# Fitting a Minibinder to a Bacterial Acyltransferase

How can one small protein satisfy a surface where oily and aromatic side chains lie beside positive charges and exposed backbone? That is the problem posed by this site on bacterial 1-acyl-sn-glycerol-3-phosphate acyltransferase, an enzyme of phospholipid synthesis.

Target sequence: MYYIGKFWARLNILLSGVRIEVENIDVIDRQSTYVVMCNHQSYYDVWALIGFLPLQLRWVIKKELRKIPIFGLGYERMGQIFIDRCNPEKAYKSLESAGQKIRNGASVVFFPEGTRSPDGRLLPFKKGGFKIALAAGVPILPATVVGSKDVLPKKSLRLMPGTIRLIIHEPIPLTGWSEANMEGLMDTVKKTIQAGLDTAPEA

Starting binder, 85 residues in three helices: DEEFVEEMRRLIEELLELIRRIMRRITPGNRELRRRFINAVVQINAYAYEVVFVGDISEEEREETIRDLRELAEELREILEELER

In silico complex, binder last:
Amino acid sequence: MYYIGKFWARLNILLSGVRIEVENIDVIDRQSTYVVMCNHQSYYDVWALIGFLPLQLRWVIKKELRKIPIFGLGYERMGQIFIDRCNPEKAYKSLESAGQKIRNGASVVFFPEGTRSPDGRLLPFKKGGFKIALAAGVPILPATVVGSKDVLPKKSLRLMPGTIRLIIHEPIPLTGWSEANMEGLMDTVKKTIQAGLDTAPEA
Amino acid sequence: DEEFVEEMRRLIEELLELIRRIMRRITPGNRELRRRFINAVVQINAYAYEVVFVGDISEEEREETIRDLRELAEELREILEELER
């Protein structure tokens, strides 16, 4: 399942004419689990992470979105973490379940911005992923996507192929972090991701 | 929003039906139509994965997604019409 999902993501990237260049991949301990946090600029960012990180990834998905069919990888939604946003008690249990899956060896992915950035600039971060990382006690793995906003799915159906750089940063251990100082942790992660963005040449 | 999810579900199901109809007719000899078809399918997948896996997209992005998927449906209908000629 892991390899099939990875090949599907890579196939869609290849067919779109997009190239992924991964930097600093060796900082990942493939025997470890992480909460992966990445900025979000493009519809292809999900596939870049699935296809090019050497981790078993799990996603936090709103429960109502189960109704939407997806091609070829419907089984990849199995084992994902579903959130019931209409019931606060169930939303808390979903976050707790994410922590259990991380402790059981699955890395969880968040885009802490919560949405795709329309201009590629970093948006304010949401707390959900940080709460899960703190509850699970595992390091945060920051990643930066660079150049992905310039790879659009629709205009002229396909223009020039683009390159997305996926920059992996040193894991941030949670020693000394808690909900009491979580804003400092969020700021640290944001500065790390921003530093990756700052390596971009002016397009 | 339950309205957006239901609209997405209906639209993706319509796109899947168009895809099935094209797949039954398209041949290796239709190089340009095959290229257009693959490009449309990849884009449909990209939107579907974004909505499902990212999930908390803005109202403006929701409207853009629906509009773009409807444009992709028109592209698929054009491909199908050319195959049926």

Every structure here, like every gain, loss or tie, is a computational estimate rather than a measurement. Each round applies swaps to the baseline, the best binder so far, which stays in place unless beaten.

## Round 1: R35V+I44P

Problem: In binder helix 2, Arg35 lies near the target's like-charged Arg158, and Ile44 has no stable target partner. What's the likely effect of R35V+I44P?

Solution: Likely a large loss in predicted binding. No reliable complex emerges. Proline lacks the backbone NH that a helix needs, and the disruption probably outweighs any relief from charge repulsion.

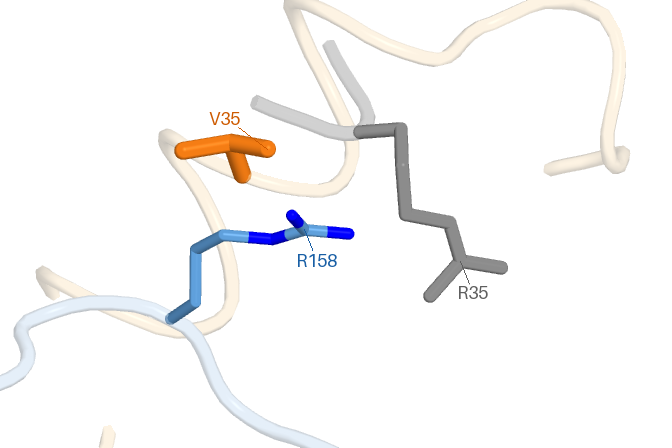
R35V is shown near target Arg158, with the old side chain gray, the new one orange and target residues blue. Dashes in these pictures mark polar contacts in a single prediction; some don't hold up in repeat predictions, and the text doesn't count them.

## Round 2: A46R+V51M

Problem: Also in helix 2, Ala46 rests on target Trp47, while Val51 grazes target Leu65 and Ile68. Does A46R+V51M make the binder bind better?

Solution: No, it is predicted to bind far worse. Its placement becomes uncertain, so contacts offer no explanation, though burying arginine's charge may be costly.

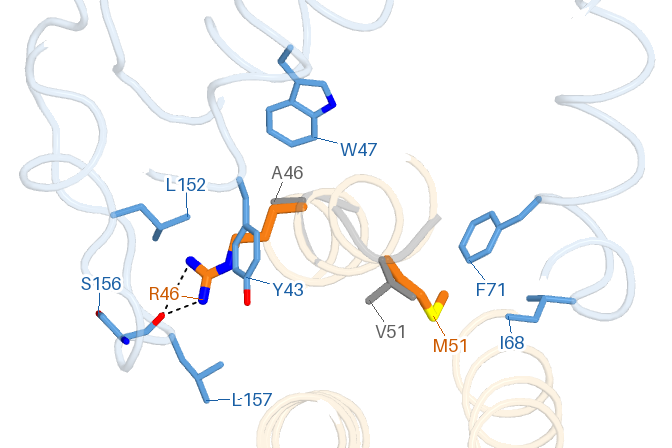
A46R+V51M appears with target residues including Trp47 and Ile68.

## Round 3: I38V+E50H

Problem: Helix 2's Ile38 touches target Leu15, and its Glu50 hydrogen-bonds to target His40 while touching target Tyr43. Does I38V+E50H hold the target more firmly than the baseline does?

Solution: No, about as firmly in the prediction, so neither swap is kept. Valine still reaches Leu15. Histidine preserves the hydrogen bond and also meets target Arg116, suggesting that a negative charge is not essential here.

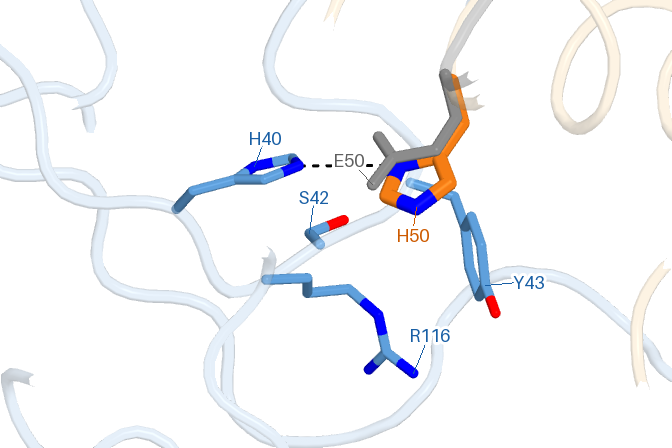
E50H is drawn with target His40, Ser42, Tyr43 and Arg116.

## Round 4: V52P+S58A

Problem: Late in helix 2, Val52 nestles against target Ile61, Ile68 and Ile70. Binder loop residue Ser58 brushes target Thr115. Does V52P+S58A weaken binding?

Solution: Yes, predicted binding falls sharply. No dependable arrangement is found, plausibly because proline distorts the helix where it meets the isoleucines.

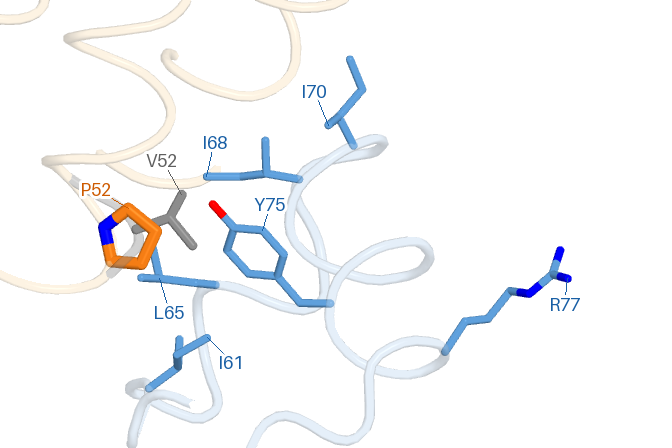
V52P appears with target residues including Ile61, Ile68 and Ile70.

## Round 5: A46M+E71M

Problem: Binder Ala46 touches only target Trp47, and Glu71 in helix 3 makes no lasting target contact. Can we adopt A46M+E71M without losing binding?

Solution: Yes, binding is expected to improve, and this becomes the baseline. Met46 spans target Tyr43, Tyr44, Trp47 and Pro153, while Met71 reaches target Leu157. Added nonpolar contact from either or both probably offsets the hydrogen bond lost between binder Tyr49 and target Trp8.

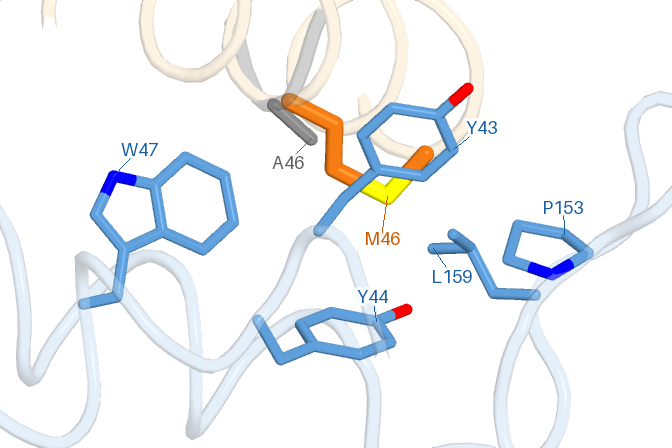
A46M is shown with target Tyr43, Tyr44, Trp47, Pro153 and Leu159.

## Round 6: V42A+Y49H

Problem: In helix 2, Val42 meets target Leu15, Trp47 and Leu159, and Tyr49 lies against target Trp8, Trp47 and Ile70. Does V42A+Y49H do anything to binding at all?

Solution: Yes, it greatly weakens predicted binding. Alanine merely grazes target Asn12. Histidine keeps Trp47 and hydrogen-bonds to target Tyr75, but leaves Trp8 and Ile70. The smaller side chains probably cover too little hydrophobic surface.

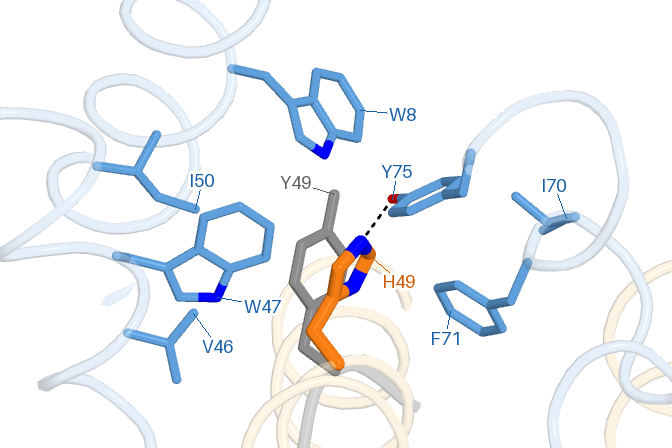
Y49H appears with target residues including Trp8, Trp47 and Tyr75.

## Round 7: V52G+F53L

Problem: Binder Val52 touches target Ile61, Ile68, Ile70 and Tyr75. Its helix neighbor Phe53 sits among target Val46, Trp59, Ile61, Ile70 and Met78. What's the likely effect of V52G+F53L?

Solution: Likely a steep drop in computed binding. The binder cannot be placed reliably. Glycine removes a side chain and loosens helices, and leucine lacks the ring, so both may undermine this cluster.

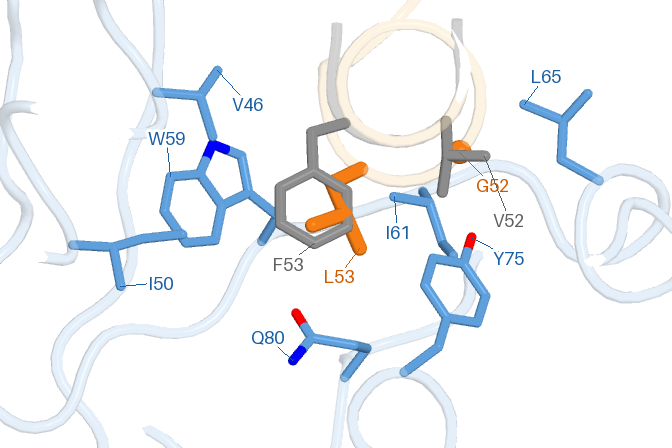
V52G+F53L is drawn with target residues including Val46, Trp59 and Ile61.

## Round 8: Q43L+M46A

Problem: Helix 2's Gln43 hydrogen-bonds to the backbone of target Leu157 and touches target Leu159. Binder Met46 covers target Tyr43, Tyr44, Trp47 and Pro153. Does Q43L+M46A make the binder bind better?

Solution: Yes, predicted binding goes up, giving a new baseline that retains Met71. Leu43 fits against target Pro153, Leu157 and Leu159, while the restored Ala46 touches target Tyr43 and Trp47. Leucine probably suits this oily loop and, by taking over Pro153, may make Met46 dispensable.

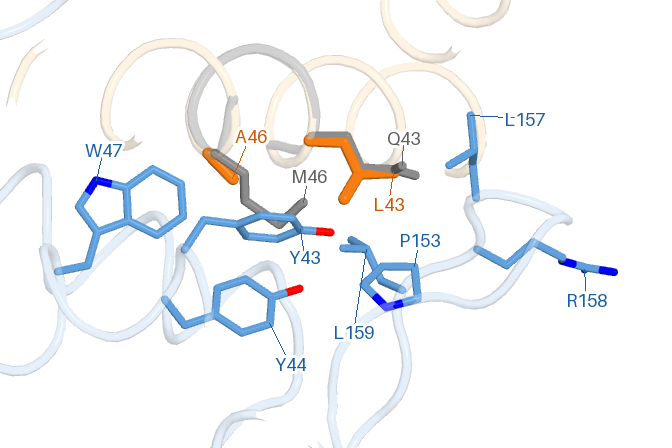
Q43L+M46A appears with target residues including Trp47, Pro153 and Leu157.

## Round 9: E50Y+F53W

Problem: Binder Glu50 hydrogen-bonds to target His40 and now forms a salt bridge with target Arg116. Binder Phe53 contacts target Val46, Ile50, Trp59, Ile61 and Ile70. Does E50Y+F53W leave the target more firmly bound?

Solution: No, far less firmly, as modelled. Tyrosine still touches His40 but makes neither polar link, and tryptophan trades target Ile70 for Tyr75. Lost polar pairing, crowding by larger rings, or both could be responsible.

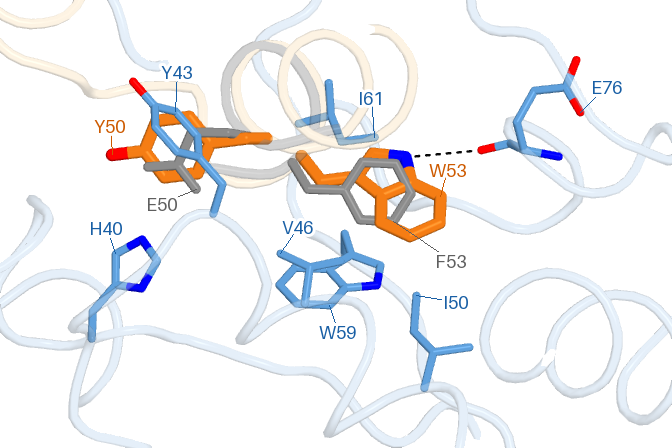
E50Y+F53W is shown with target residues including His40, Tyr43 and Trp59.

## Round 10: V5Q+D56E

Problem: Val5 in helix 1 touches target Glu64, Leu65 and Ile68. Binder loop residue Asp56 forms salt bridges with target Arg85 and Lys126. Does V5Q+D56E weaken binding?

Solution: Yes, it is predicted to. Glutamine gives up Ile68, and glutamate keeps Arg85 but loses Lys126. The charge is unchanged, so the shorter aspartate may simply be better placed to serve both partners.

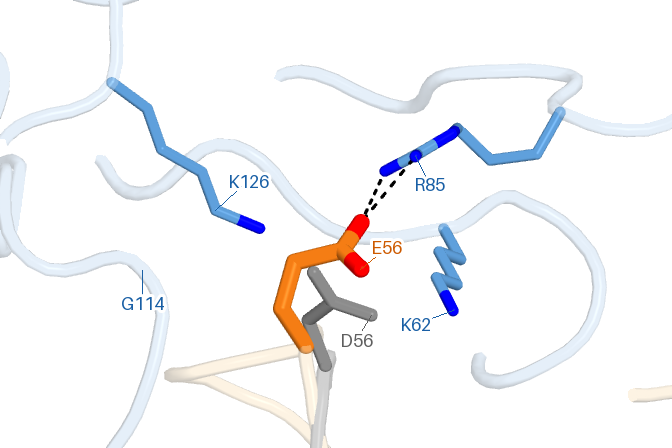
D56E is drawn with target Lys62, Arg85, Gly114 and Lys126.

## Round 11: E50Q+D68W

Problem: Binder Glu50 links to target His40 and Arg116, while Asp68 in helix 3 touches target Leu157. Can we make E50Q+D68W without worrying about binding?

Solution: No, binding is expected to drop heavily. Glutamine keeps the His40 hydrogen bond but loses Arg116, and tryptophan adds target Pro153 and Ser156. The missing arginine contact, which histidine did make in round 3, may matter, as may tryptophan's bulk.

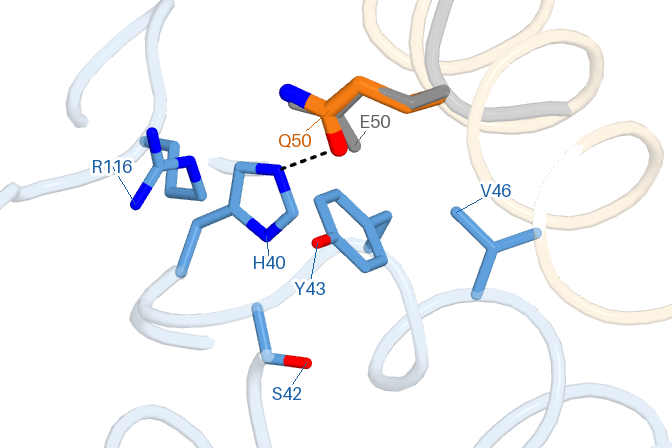
E50Q appears with target residues including His40, Tyr43 and Arg116.

## Round 12: N39M+Y49W

Problem: Helix 2's Asn39 hydrogen-bonds to the target backbone at Leu157 and Leu159, and binder Tyr49 does so at Phe71. Does N39M+Y49W affect binding at all?

Solution: Yes, it weakens predicted binding. Methionine touches both leucines, and tryptophan adds target Ile50 and Tyr75, but those backbone hydrogen bonds vanish. Extra nonpolar contact apparently fails to replace them.

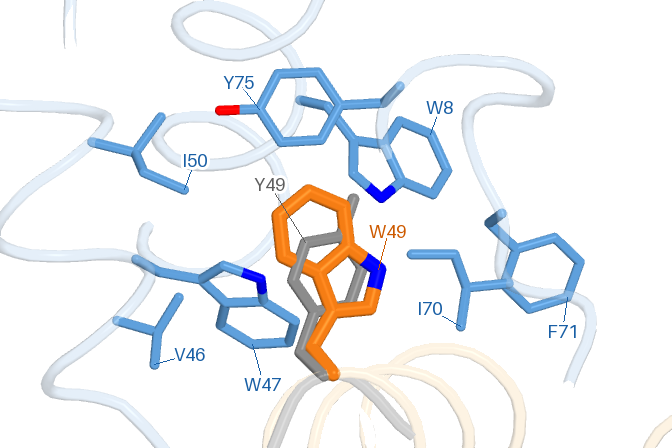
Y49W is shown with target residues including Trp8, Trp47 and Phe71.

## Round 13: I38L+N39T

Problem: Binder Ile38 leans on target Leu15, while binder Asn39 holds the backbone of target Leu157 and Leu159. What's the likely effect of I38L+N39T?

Solution: Likely a loss in modelled binding. Leucine finds no stable partner, and threonine touches Leu159 without the hydrogen bonds. Binder Asp68 and Met71 also lose Leu157. Even similar side chains may differ too much in shape and reach.

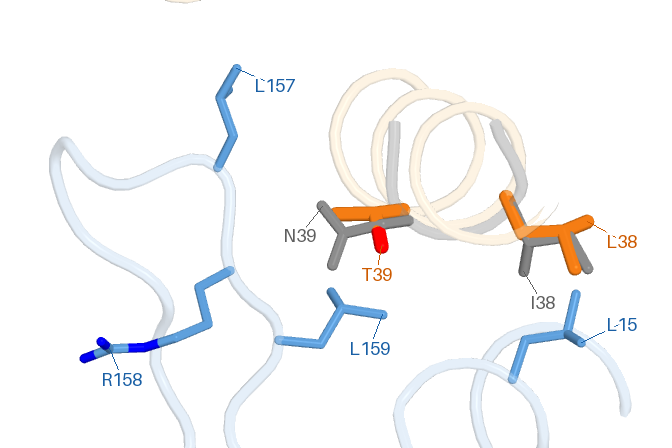
I38L+N39T is drawn with target Leu15, Leu157, Arg158 and Leu159.

## Round 14: N39K+L43N

Problem: Binder Asn39 and Leu43 share a target loop, the first bonding to its backbone and the second covering its Pro153, Leu157 and Leu159. Does N39K+L43N improve binding?

Solution: No, predicted binding is much worse. Lysine only touches Leu159. Asn43 hydrogen-bonds to target Tyr44 and the Leu157 backbone, yet leaves Pro153. These new bonds probably cannot repay the loss of Asn39's bonds and leucine's oily surface.

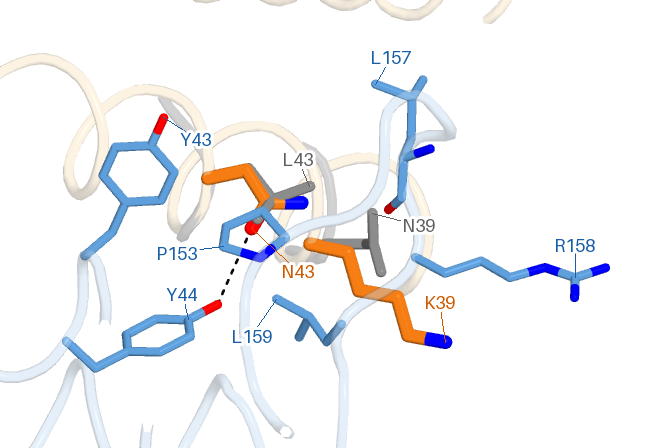
N39K+L43N appears with target residues including Tyr44, Pro153 and Leu159.

## Round 15: N39G+A46K

Problem: Binder Asn39 grips that same backbone, and binder Ala46 lies against target Tyr43 and Trp47. Is the target held more firmly with N39G+A46K?

Solution: No, it is predicted to be held far less firmly. Glycine scarcely reaches target Leu159. Lysine extends to target Tyr44 and Leu152, while binder Leu43 loses target Pro153. Methionine was accommodated at position 46, so charge seems a likelier problem than length, alongside the missing asparagine.

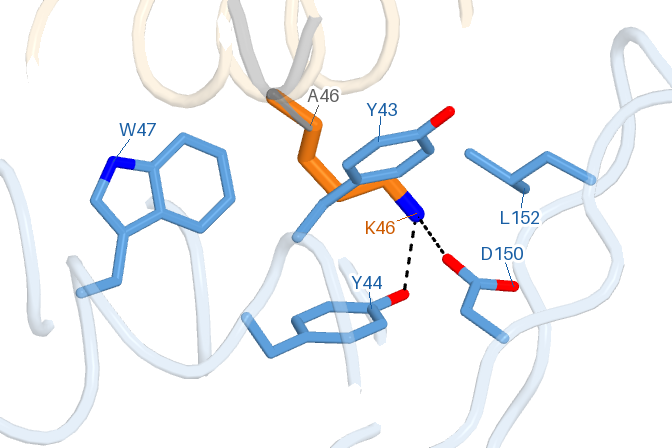
A46K is shown with target Tyr43, Tyr44, Trp47, Asp150 and Leu152.

## Round 16: V42M+Y49S

Problem: Binder Val42 contacts target Leu15, Ser16, Trp47 and Leu159. Binder Tyr49 meets target Trp8, Trp47, Ile70 and the Phe71 backbone. Does V42M+Y49S weaken binding?

Solution: Yes, computed binding falls a long way. Methionine touches only target Asn12 and Leu15, and serine just skims Trp47. As in round 6, uncovering that tryptophan and its surroundings is a plausible cause.

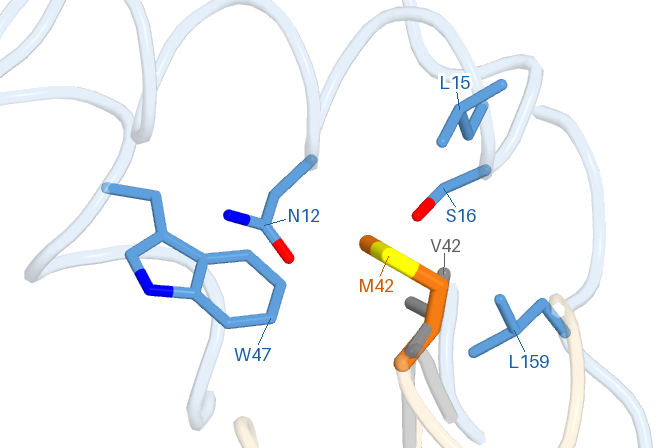
V42M is drawn with target Asn12, Leu15, Ser16, Trp47 and Leu159.

## Round 17: N45R+G55S

Problem: Helix 2's Asn45 touches target Trp47, and the backbone of binder loop residue Gly55 hydrogen-bonds to target Lys62. Can we take N45R+G55S without losing binding?

Solution: No, binding is expected to drop. Serine preserves the backbone bond. Arginine hydrogen-bonds to target Asn12 and reaches target Trp8 and Phe71, but binder Tyr49 loses those two partners, suggesting that the side chains compete.

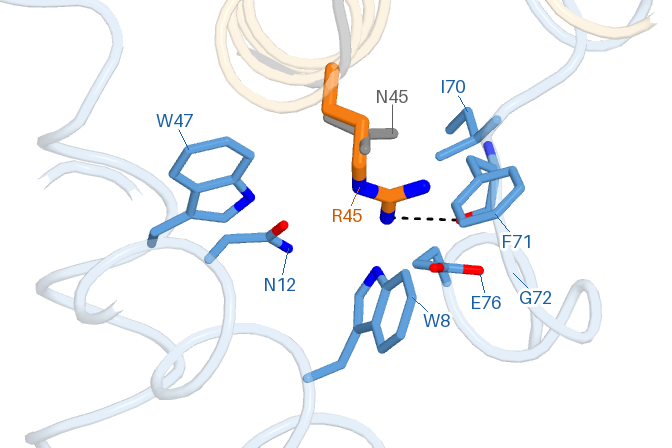
N45R appears with target residues including Trp8, Asn12 and Phe71.

## What this target wants from a binder

The best design is the baseline from round 8. It differs from the start by Q43L+E71M and is predicted to bind far better, in a confidently modelled complex.

Final sequence: DEEFVEEMRRLIEELLELIRRIMRRITPGNRELRRRFINAVVLINAYAYEVVFVGDISEEEREETIRDLRMLAEELREILEELER

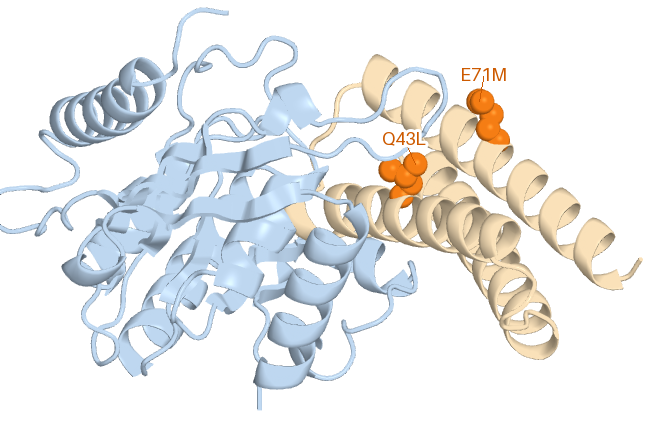
The whole final complex shows the target in pale blue and the binder in pale orange, with side chains that differ from the start as orange spheres.

Swaps always come in pairs here, so lessons about single positions are inferences. Helix 2 carries most of the interface. The predictions favor nonpolar side chains of fitting size: Val42 against target Leu15 and Trp47, Leu43 against target Pro153, Leu157 and Leu159, and Val52 and Phe53 around target Ile61. Position 46 accommodates uncharged alanine or methionine. Helix 1 adds contact with target Ile68 and Pro69, and Met71 in helix 3 with target Leu157.

They also favor well-placed polar groups. Binder Asn39 and the aromatic Tyr49 hydrogen-bond to the target backbone, and the short, acidic Asp56 pairs with target Arg85 and Lys126. Position 50 does best when it reaches both target His40 and Arg116, as glutamate or histidine can.

The predictions argue against proline or glycine within helix 2, positive charge at binder positions 39, 45 and 46, smaller side chains at 49, and new contacts that come at the expense of these existing ones.